# Mutating a minibinder against a halobacterial BsuPI domain protein

The target was an intracellular proteinase inhibitor BsuPI domain-containing protein from Halobacteria.

Target sequence, possibly a single domain of the protein: MALEGRLDATVSSDAAGSDTVALAFTVRNEGSETETLRFSDACKAEFVVQEEGREVWRYTDGRMFAQMLSAEELDPDEETTYEAAWEEPQSGEFTVVAELQARETTCEARTELTV

Starting binder sequence: GLFLVYFKDEVVLGDIDENRVFLRMRGKNAKEMYELAKRIIEEFEERFGVKVNDDEEEYEKFLMFIEILREAGELTIKEIEEKFKEFLKYLENQ

Predicted complex (target, then binder):
Amino acid sequence: MALEGRLDATVSSDAAGSDTVALAFTVRNEGSETETLRFSDACKAEFVVQEEGREVWRYTDGRMFAQMLSAEELDPDEETTYEAAWEEPQSGEFTVVAELQARETTCEARTELTV
Amino acid sequence: GLFLVYFKDEVVLGDIDENRVFLRMRGKNAKEMYELAKRIIEEFEERFGVKVNDDEEEYEKFLMFIEILREAGELTIKEIEEKFKEFLKYLENQ
């Protein structure tokens, strides 16, 4: 498999005391050939937060995405990062899953998070 | 003409005559997104006194708003509401 994923999740608080989880899903081409990532709409990565296997938050819920085609090329050893935020997270221990939404190409990463 | 459909946790906005989808909304809040889209269309039609599907000039004006949303790529409900208010102010200054 040419693509390798990494997911970072960081809890932060603003001056008003509101918590946000910053999510960064990095996809790196570990192969020897250029990979073309083709997307069918503006959603390039999906993020799901789970508590004991139950989905508690999903990035695409409540978002509108433009219907348009795009492509990104990753040469060997290049990487790209997709970001999202889980605002006003509940307290607990979670698994976060990120998945590339490219056509014909898959890449997934998971991380654990305590809020 | 313009169509807006809610089906299986998905909302689709497009043009039926061109068989084209402009925007797609999904997830657990799809019904809320559908209701927002309906309110936006109704408010636009109330402002101009005519249905968007009954007048080419009004439909073209509404498509300007749709293109603003498409250029943004992805938006939340709050961001869509903000852009609609800005769009209406723009039309007032023409």

All structures and changes in binding described here were predicted by computation, and none was checked by experiment.

## R24L+G73Y

The first design combined R24L in strand 3 of the binder with G73Y in a loop, and it was predicted to weaken binding. In the starting binder, Arg24 made a backbone hydrogen bond with target Phe65 and also bonded to target Gln67, while Gly73 paired with the backbone of target Ala66.

The mutant could not be placed reliably on the target, so there were no new contacts to interpret, and neither mutation could be blamed alone. The starting binder remained the parent, the design on which the next mutations were made.

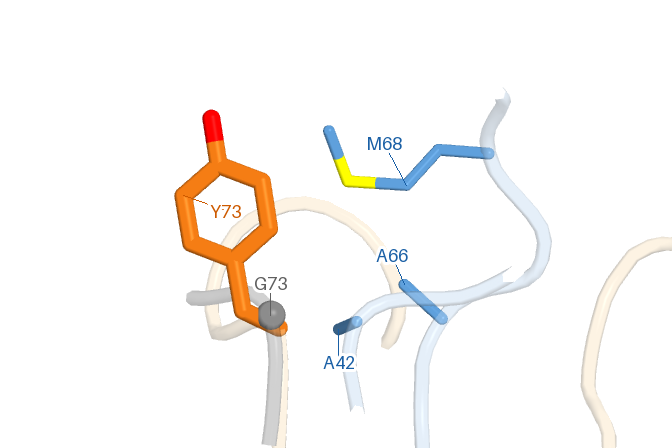
G73Y is shown near target Ala42, Ala66 and Met68, with the old side chain in gray, the new one in orange and the target's residues in blue. These views use one predicted model apiece and draw its polar contacts as dashes; the text follows the consensus of the predictions, so the two can differ.

## M25S

M25S, in strand 3, gave a predicted gain. The binder's Met25 had rested against target Met64. Serine kept that contact and added a hydrogen bond to the backbone of target Arg63. A short hydroxyl side chain is well suited to reaching a nearby main chain, and the new bond may have outweighed two packing contacts lost elsewhere, from binder Met33 to target Gly62 and from binder Leu75 to target Met64. This design became the parent.

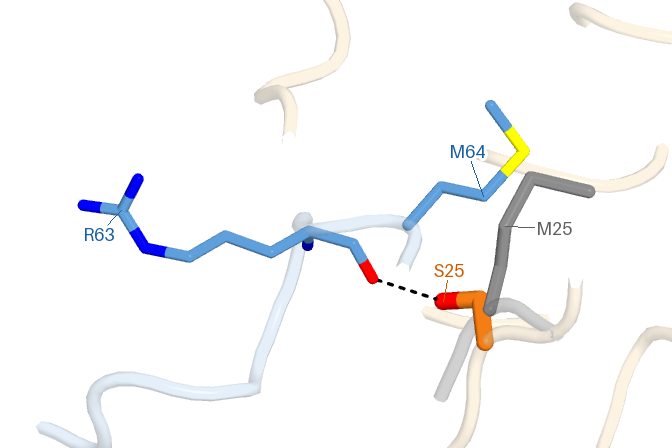
M25S is shown with target Arg63 and Met64.

## G73W

Placing tryptophan in the loop before strand 4, G73W, was predicted to weaken binding. Binder Trp73 retained glycine's backbone hydrogen bond with target Ala66 and added packing against target Ala42, so the contacts alone did not explain the loss. Glycine can adopt backbone angles that are costly for other residues, and the loop may have needed that freedom. The earlier design containing G73Y fitted the same reading. Gly73 stayed.

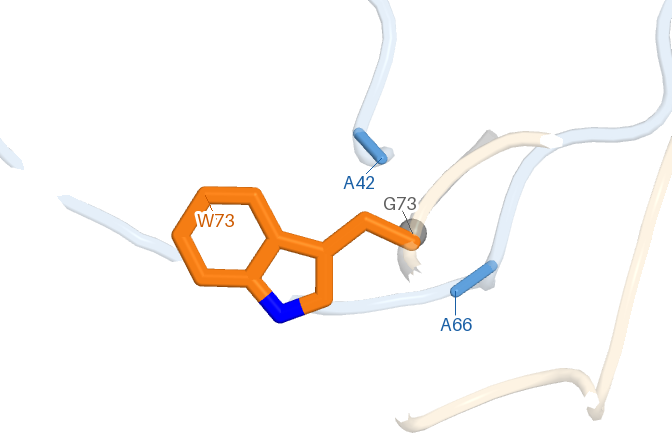
G73W appears beside target Ala42 and Ala66.

## N29K

N29K, in the loop after strand 3, was predicted to strengthen binding. The binder's Asn29 had simply lain against target Asp61. Lys29 contacted both Asp61 and its neighbor Gly62, and its backbone formed a hydrogen bond to Asp61. A positive charge near an aspartate could have helped, although no salt bridge appeared, and a better-seated loop was just as plausible. The mutation was carried forward with M25S.

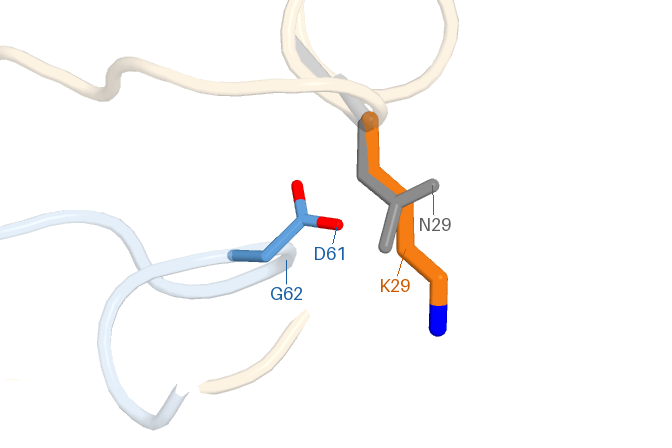
N29K is drawn with target Asp61 and Gly62.

## V21Y+E74M

Pairing V21Y in strand 3 with E74M in strand 4 produced a large predicted loss. Binder Tyr21 touched target Gln67, as valine had, and added a hydrogen bond to it through the binder backbone. Binder Met74 kept glutamate's packing against target Tyr59 and Phe65 and reached target Ala42, but gave up the hydrogen bond to Tyr59.

The extra contacts therefore did not make a better design. The missing polar bond or a poor fit of either new side chain might have been responsible, but the pair did not separate these possibilities. Both mutations were dropped.

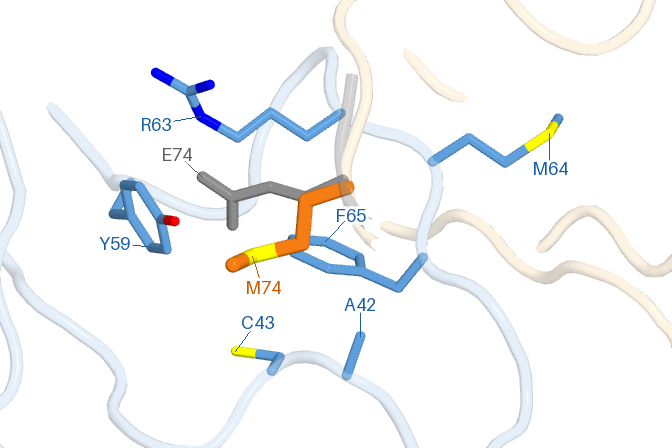
E74M is shown among target Ala42, Cys43, Tyr59, Arg63, Met64 and Phe65.

## V21R

With V21R, predicted binding stayed about level with the parent. Arginine lay against target Gln67 just as valine had, which suggested that this strand position could accept a long, charged side chain. Elsewhere, binder Arg26 formed a salt bridge with target Asp41, a contact also seen in the starting complex, while binder Lys29 lost its backbone bond to target Asp61. The parent was unchanged.

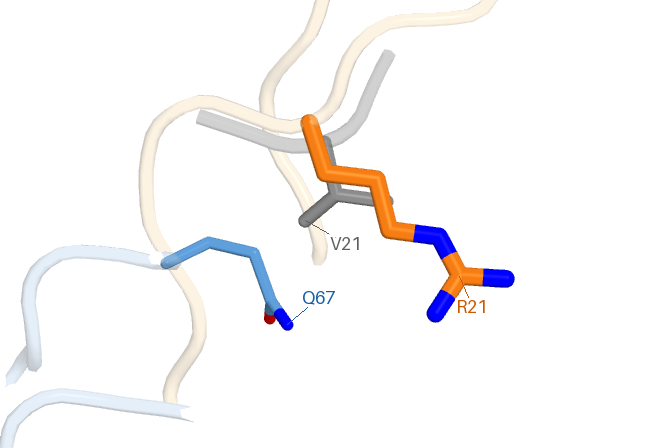
V21R is pictured next to target Gln67.

## R70A

R70A, in helix 2, led to a predicted loss and was not kept. The binder's Arg70 had packed against target Ala66 and donated a hydrogen bond to the backbone of target Gln67. Alanine only grazed Ala66, and the backbone bond from binder Lys29 to target Asp61 also disappeared. Arginine offers both a nonpolar stem and a polar tip, and since alanine removed most of one and all of the other, either could have mattered.

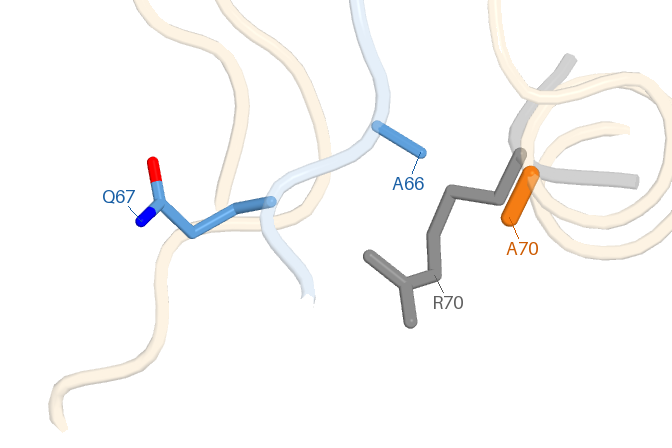
R70A is shown with target Ala66 and Gln67.

## G27A

Adding a methyl group just after strand 3, through G27A, was predicted to weaken binding. Binder Gly27 had made only glancing contact with target Asp61. Alanine packed against that residue, and the salt bridge from binder Arg26 to target Asp41 appeared as well. Neither change accounted for a loss. As at binder position 73, the loop may have preferred a conformation most accessible to glycine, and the parent kept Gly27.

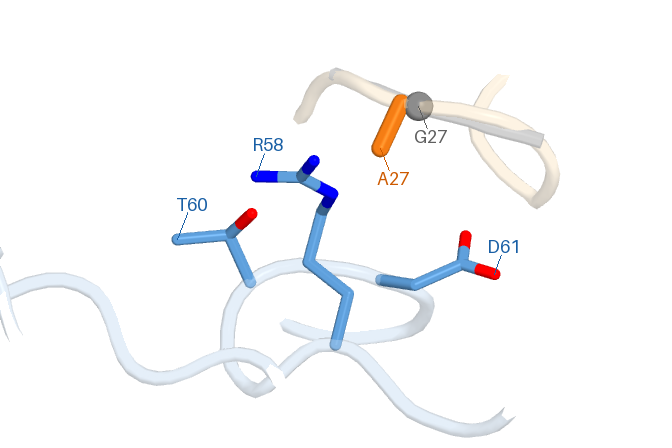
G27A appears with target Arg58, Thr60 and Asp61.

## E74S+L75V

Two neighboring mutations in strand 4, E74S+L75V, together gave a predicted gain. Binder Ser74 still touched target Phe65 but lost both the packing and the hydrogen bond that glutamate had made with target Tyr59. Binder Val75 preserved leucine's backbone pairing with target Met64.

The Tyr59 bond was thus dispensable here, which made it a less convincing sole explanation for the V21Y+E74M result. No new contact explained the gain. Valine's preference for strand conformations or the removal of a charge from the interface might have helped, but neither mutation was tested alone. Both entered the parent.

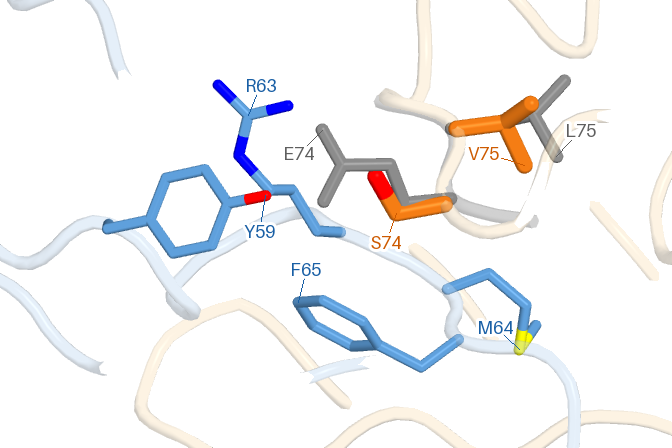
E74S+L75V is shown with target Tyr59, Arg63, Met64 and Phe65.

## E35K

The charge reversal E35K, in helix 1, left predicted binding essentially unchanged. Neither glutamate nor lysine made a persistent contact with the target from this position. Making the binder more positive at a site away from the interface apparently offered little, and the mutation was not retained.

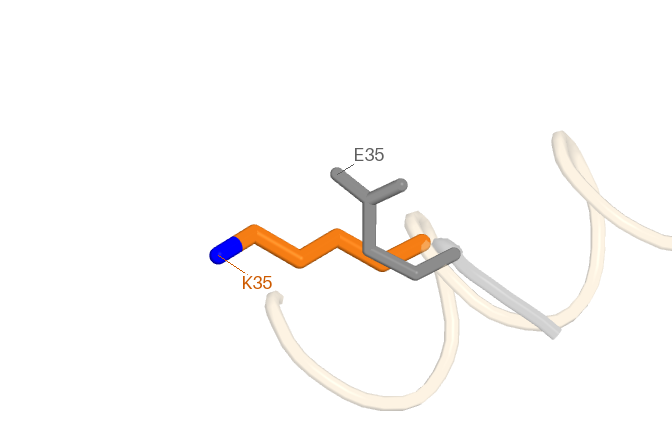
E35K is shown with no target residue close enough to be drawn.

## M33Q

M33Q, also in helix 1, was predicted to weaken binding. In the parent, Met33 lay across target Gly62, Arg63 and Met64. Glutamine formed a hydrogen bond to the Gly62 backbone but touched only that residue, and binder Leu23 also lost contact with target Met64. The two side chains are similar in length, so the likely lesson was that broad nonpolar packing was worth more here than one added polar bond. Met33 stayed.

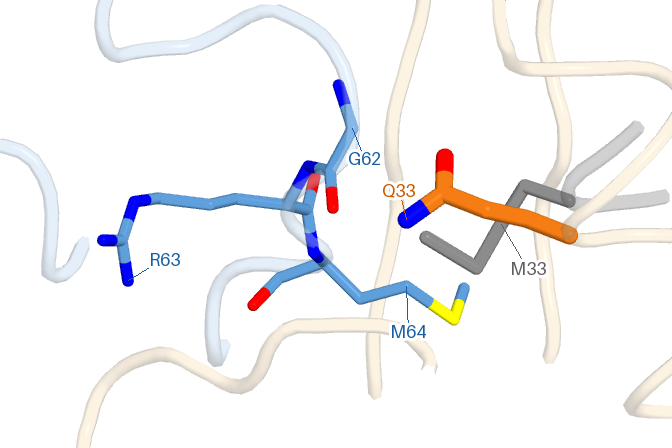
M33Q is drawn alongside target Gly62, Arg63 and Met64.

## R70V

R70V made no appreciable difference to predicted binding. Binder Val70 packed against target Ala66, as arginine had, but could not supply the hydrogen bond to the backbone of target Gln67. Alanine had given up that bond and most of the packing, and had fared worse. Taken together, the two designs suggested that covering Ala66 was the more important job at this helix position. The parent kept Arg70.

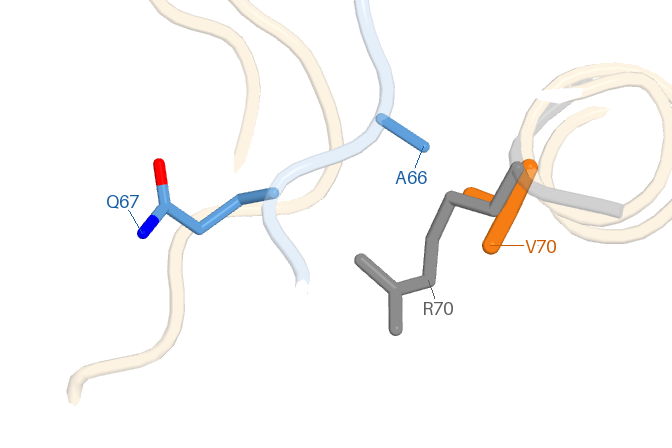
R70V appears near target Ala66 and Gln67.

## V21N+R24S

The strand 3 pair V21N+R24S was predicted to strengthen binding. Binder Asn21 maintained valine's contact with target Gln67. In the parent, Arg24 made only its backbone bond with target Phe65, whereas Ser24 kept that bond and also packed against and hydrogen-bonded to Gln67. Binder Arg26 gained the salt bridge with target Asp41, while binder Leu23 lost contact with target Ala66.

Small polar side chains plausibly suited the glutamine's amide, though the credit belonged to the pair. This design became the new parent.

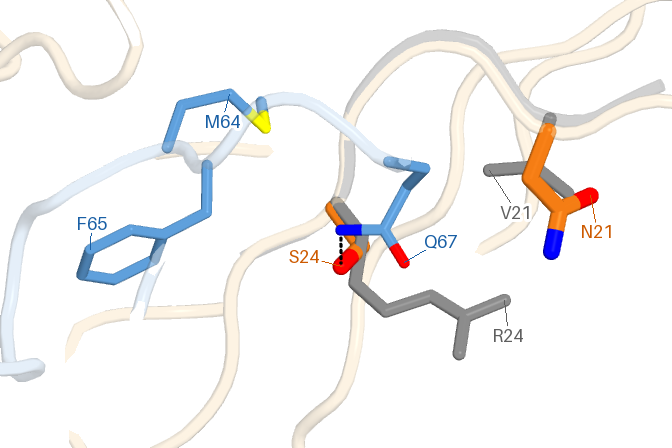
V21N+R24S is shown with target Met64, Phe65 and Gln67.

## F22V+K28Y

Combining F22V in strand 3 with K28Y in the following loop brought a predicted loss. Binder Val22 kept the backbone pairing with target Gln67. Binder Tyr28 kept its backbone bond to target Asp61 but lost lysine's packing there. Meanwhile, binder Lys29 regained both kinds of contact with Asp61, and binder Leu23 again touched target Ala66.

These mixed changes gave no clear cause. Removing a positive charge near the aspartate, or a phenyl ring that may have supported the binder's fold, could each have been costly. Neither mutation was kept.

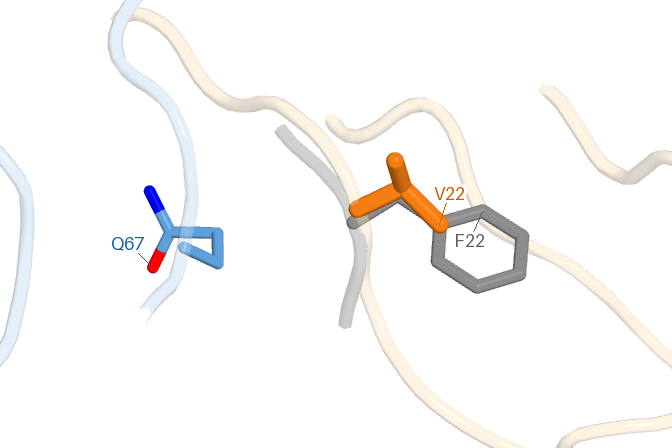
F22V is pictured beside target Gln67.

## I77A

I77A, in helix 3, was predicted to be roughly neutral. Binder Ile77 had shared a backbone hydrogen bond with target Gly62, which alanine merely brushed. New packing appeared between binder Lys29 and target Asp61 and between binder Ile80 and target Met64, so small adjustments nearby may have compensated. The parent retained isoleucine.

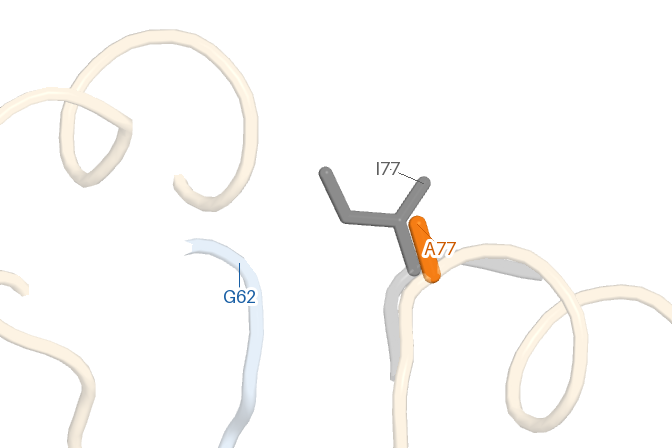
I77A is shown next to target Gly62.

## K29R

The conservative loop mutation K29R produced neither a predicted gain nor a loss. In this parent, Lys29 touched only target Gly62, and arginine contacted target Asp61 as well. Both side chains are long and positively charged, and they seemed interchangeable here despite the extra contact. Lys29 remained.

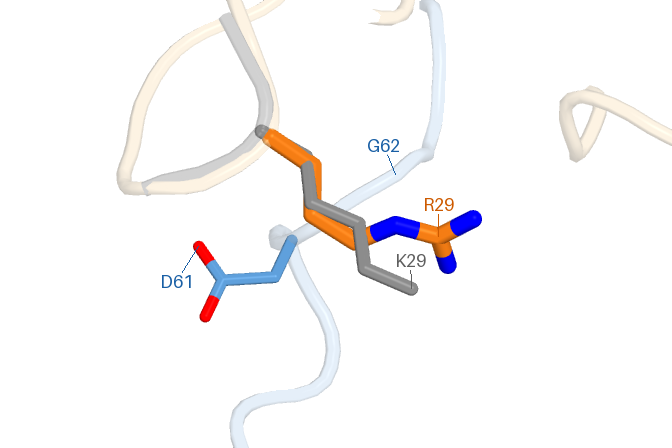
K29R appears with target Asp61 and Gly62.

## F22H+S25D

F22H+S25D, both in strand 3, was predicted to weaken binding greatly. Binder His22 kept the backbone bond with target Gln67 and packed against it, while binder Asn21 lost its contact there. Binder Asp25 lost serine's hydrogen bond to the backbone of target Arg63 and scarcely reached either Arg63 or Met64. New packing from binder Leu23 to target Phe65 and Ala66, and from binder Arg26 to target Cys43, did not rescue the design.

Unlike serine, a charged aspartate has no side-chain hydrogen bond donor and is costly to shield from water. That made S25D a reasonable suspect, although F22H could also have contributed. Both were discarded.

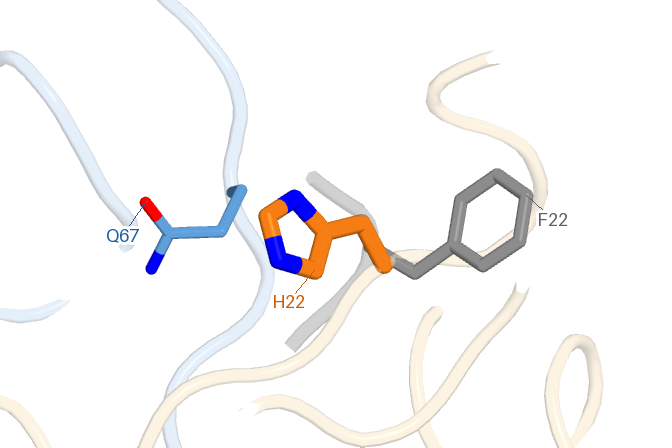
F22H is drawn with target Gln67.

## F22Y

Predicted binding held steady with F22Y. Binder Tyr22 made the same backbone hydrogen bond with target Gln67 as every other residue tried at this position. Tyrosine preserves phenylalanine's six-membered ring, and its added hydroxyl found no partner on the target, which probably explained the lack of change. Phe22 stayed.

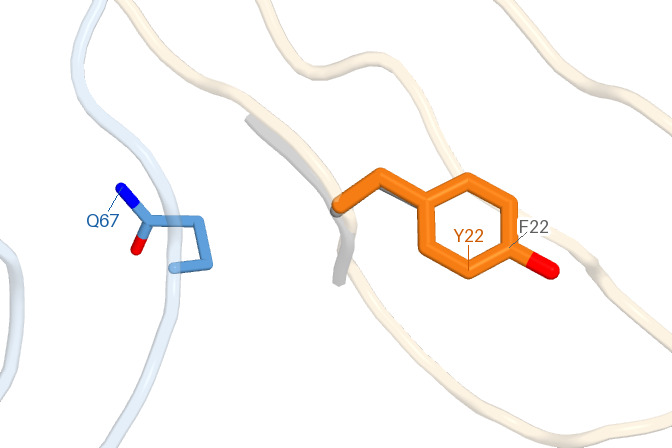
F22Y is shown alongside target Gln67.

## The final design

The best design overall was the one produced by V21N+R24S, which carried V21N+R24S+M25S+N29K+E74S+L75V relative to the starting binder. It showed a large predicted gain over the start, and its interface was modelled with confidence.

Final binder sequence: GLFLVYFKDEVVLGDIDENRNFLSSRGKKAKEMYELAKRIIEEFEERFGVKVNDDEEEYEKFLMFIEILREAGSVTIKEIEEKFKEFLKYLENQ

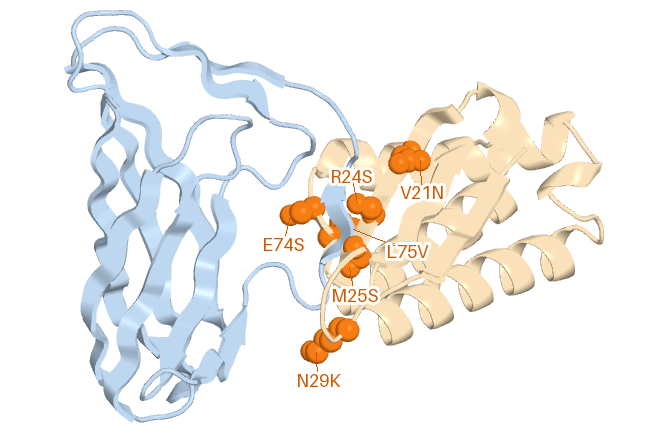
The whole final complex is shown with the target in pale blue, the binder in pale orange and the side chains that differ from the start as orange spheres.

## What this target wants from a binder

The predictions favored a binder that held the target's Asp61 to Gln67 segment largely through main-chain hydrogen bonds. Binder positions 22 and 24 paired with target Gln67 and Phe65, while binder positions 73, 75 and 77 paired with target Ala66, Met64 and Gly62.

Along those strands, the predictions generally favored compact side chains on the binder. The clearest case was Ser25, which bonded to the backbone of target Arg63. Asn21 with Ser24, and Ser74 with Val75, were favored as pairs. Nonpolar packing appeared to matter at binder Met33, which spanned target Gly62 to Met64, and at binder position 70, where arginine or valine covered target Ala66. Basic residues faced the target's acidic loops, with binder Arg26 at target Asp41 and binder Lys28 at target Asp61, and either lysine or arginine served at position 29. Position 22 accepted phenylalanine or tyrosine.

The predictions argued against replacing the binder's loop glycines at 27 and 73, putting glutamine at 33, or trimming position 70 to alanine. R24L+G73Y and F22V+K28Y were also disfavored, and the largest predicted losses came from V21Y+E74M and F22H+S25D. Several of these designs added contacts, so touching more of the target was not by itself a sign of stronger predicted binding.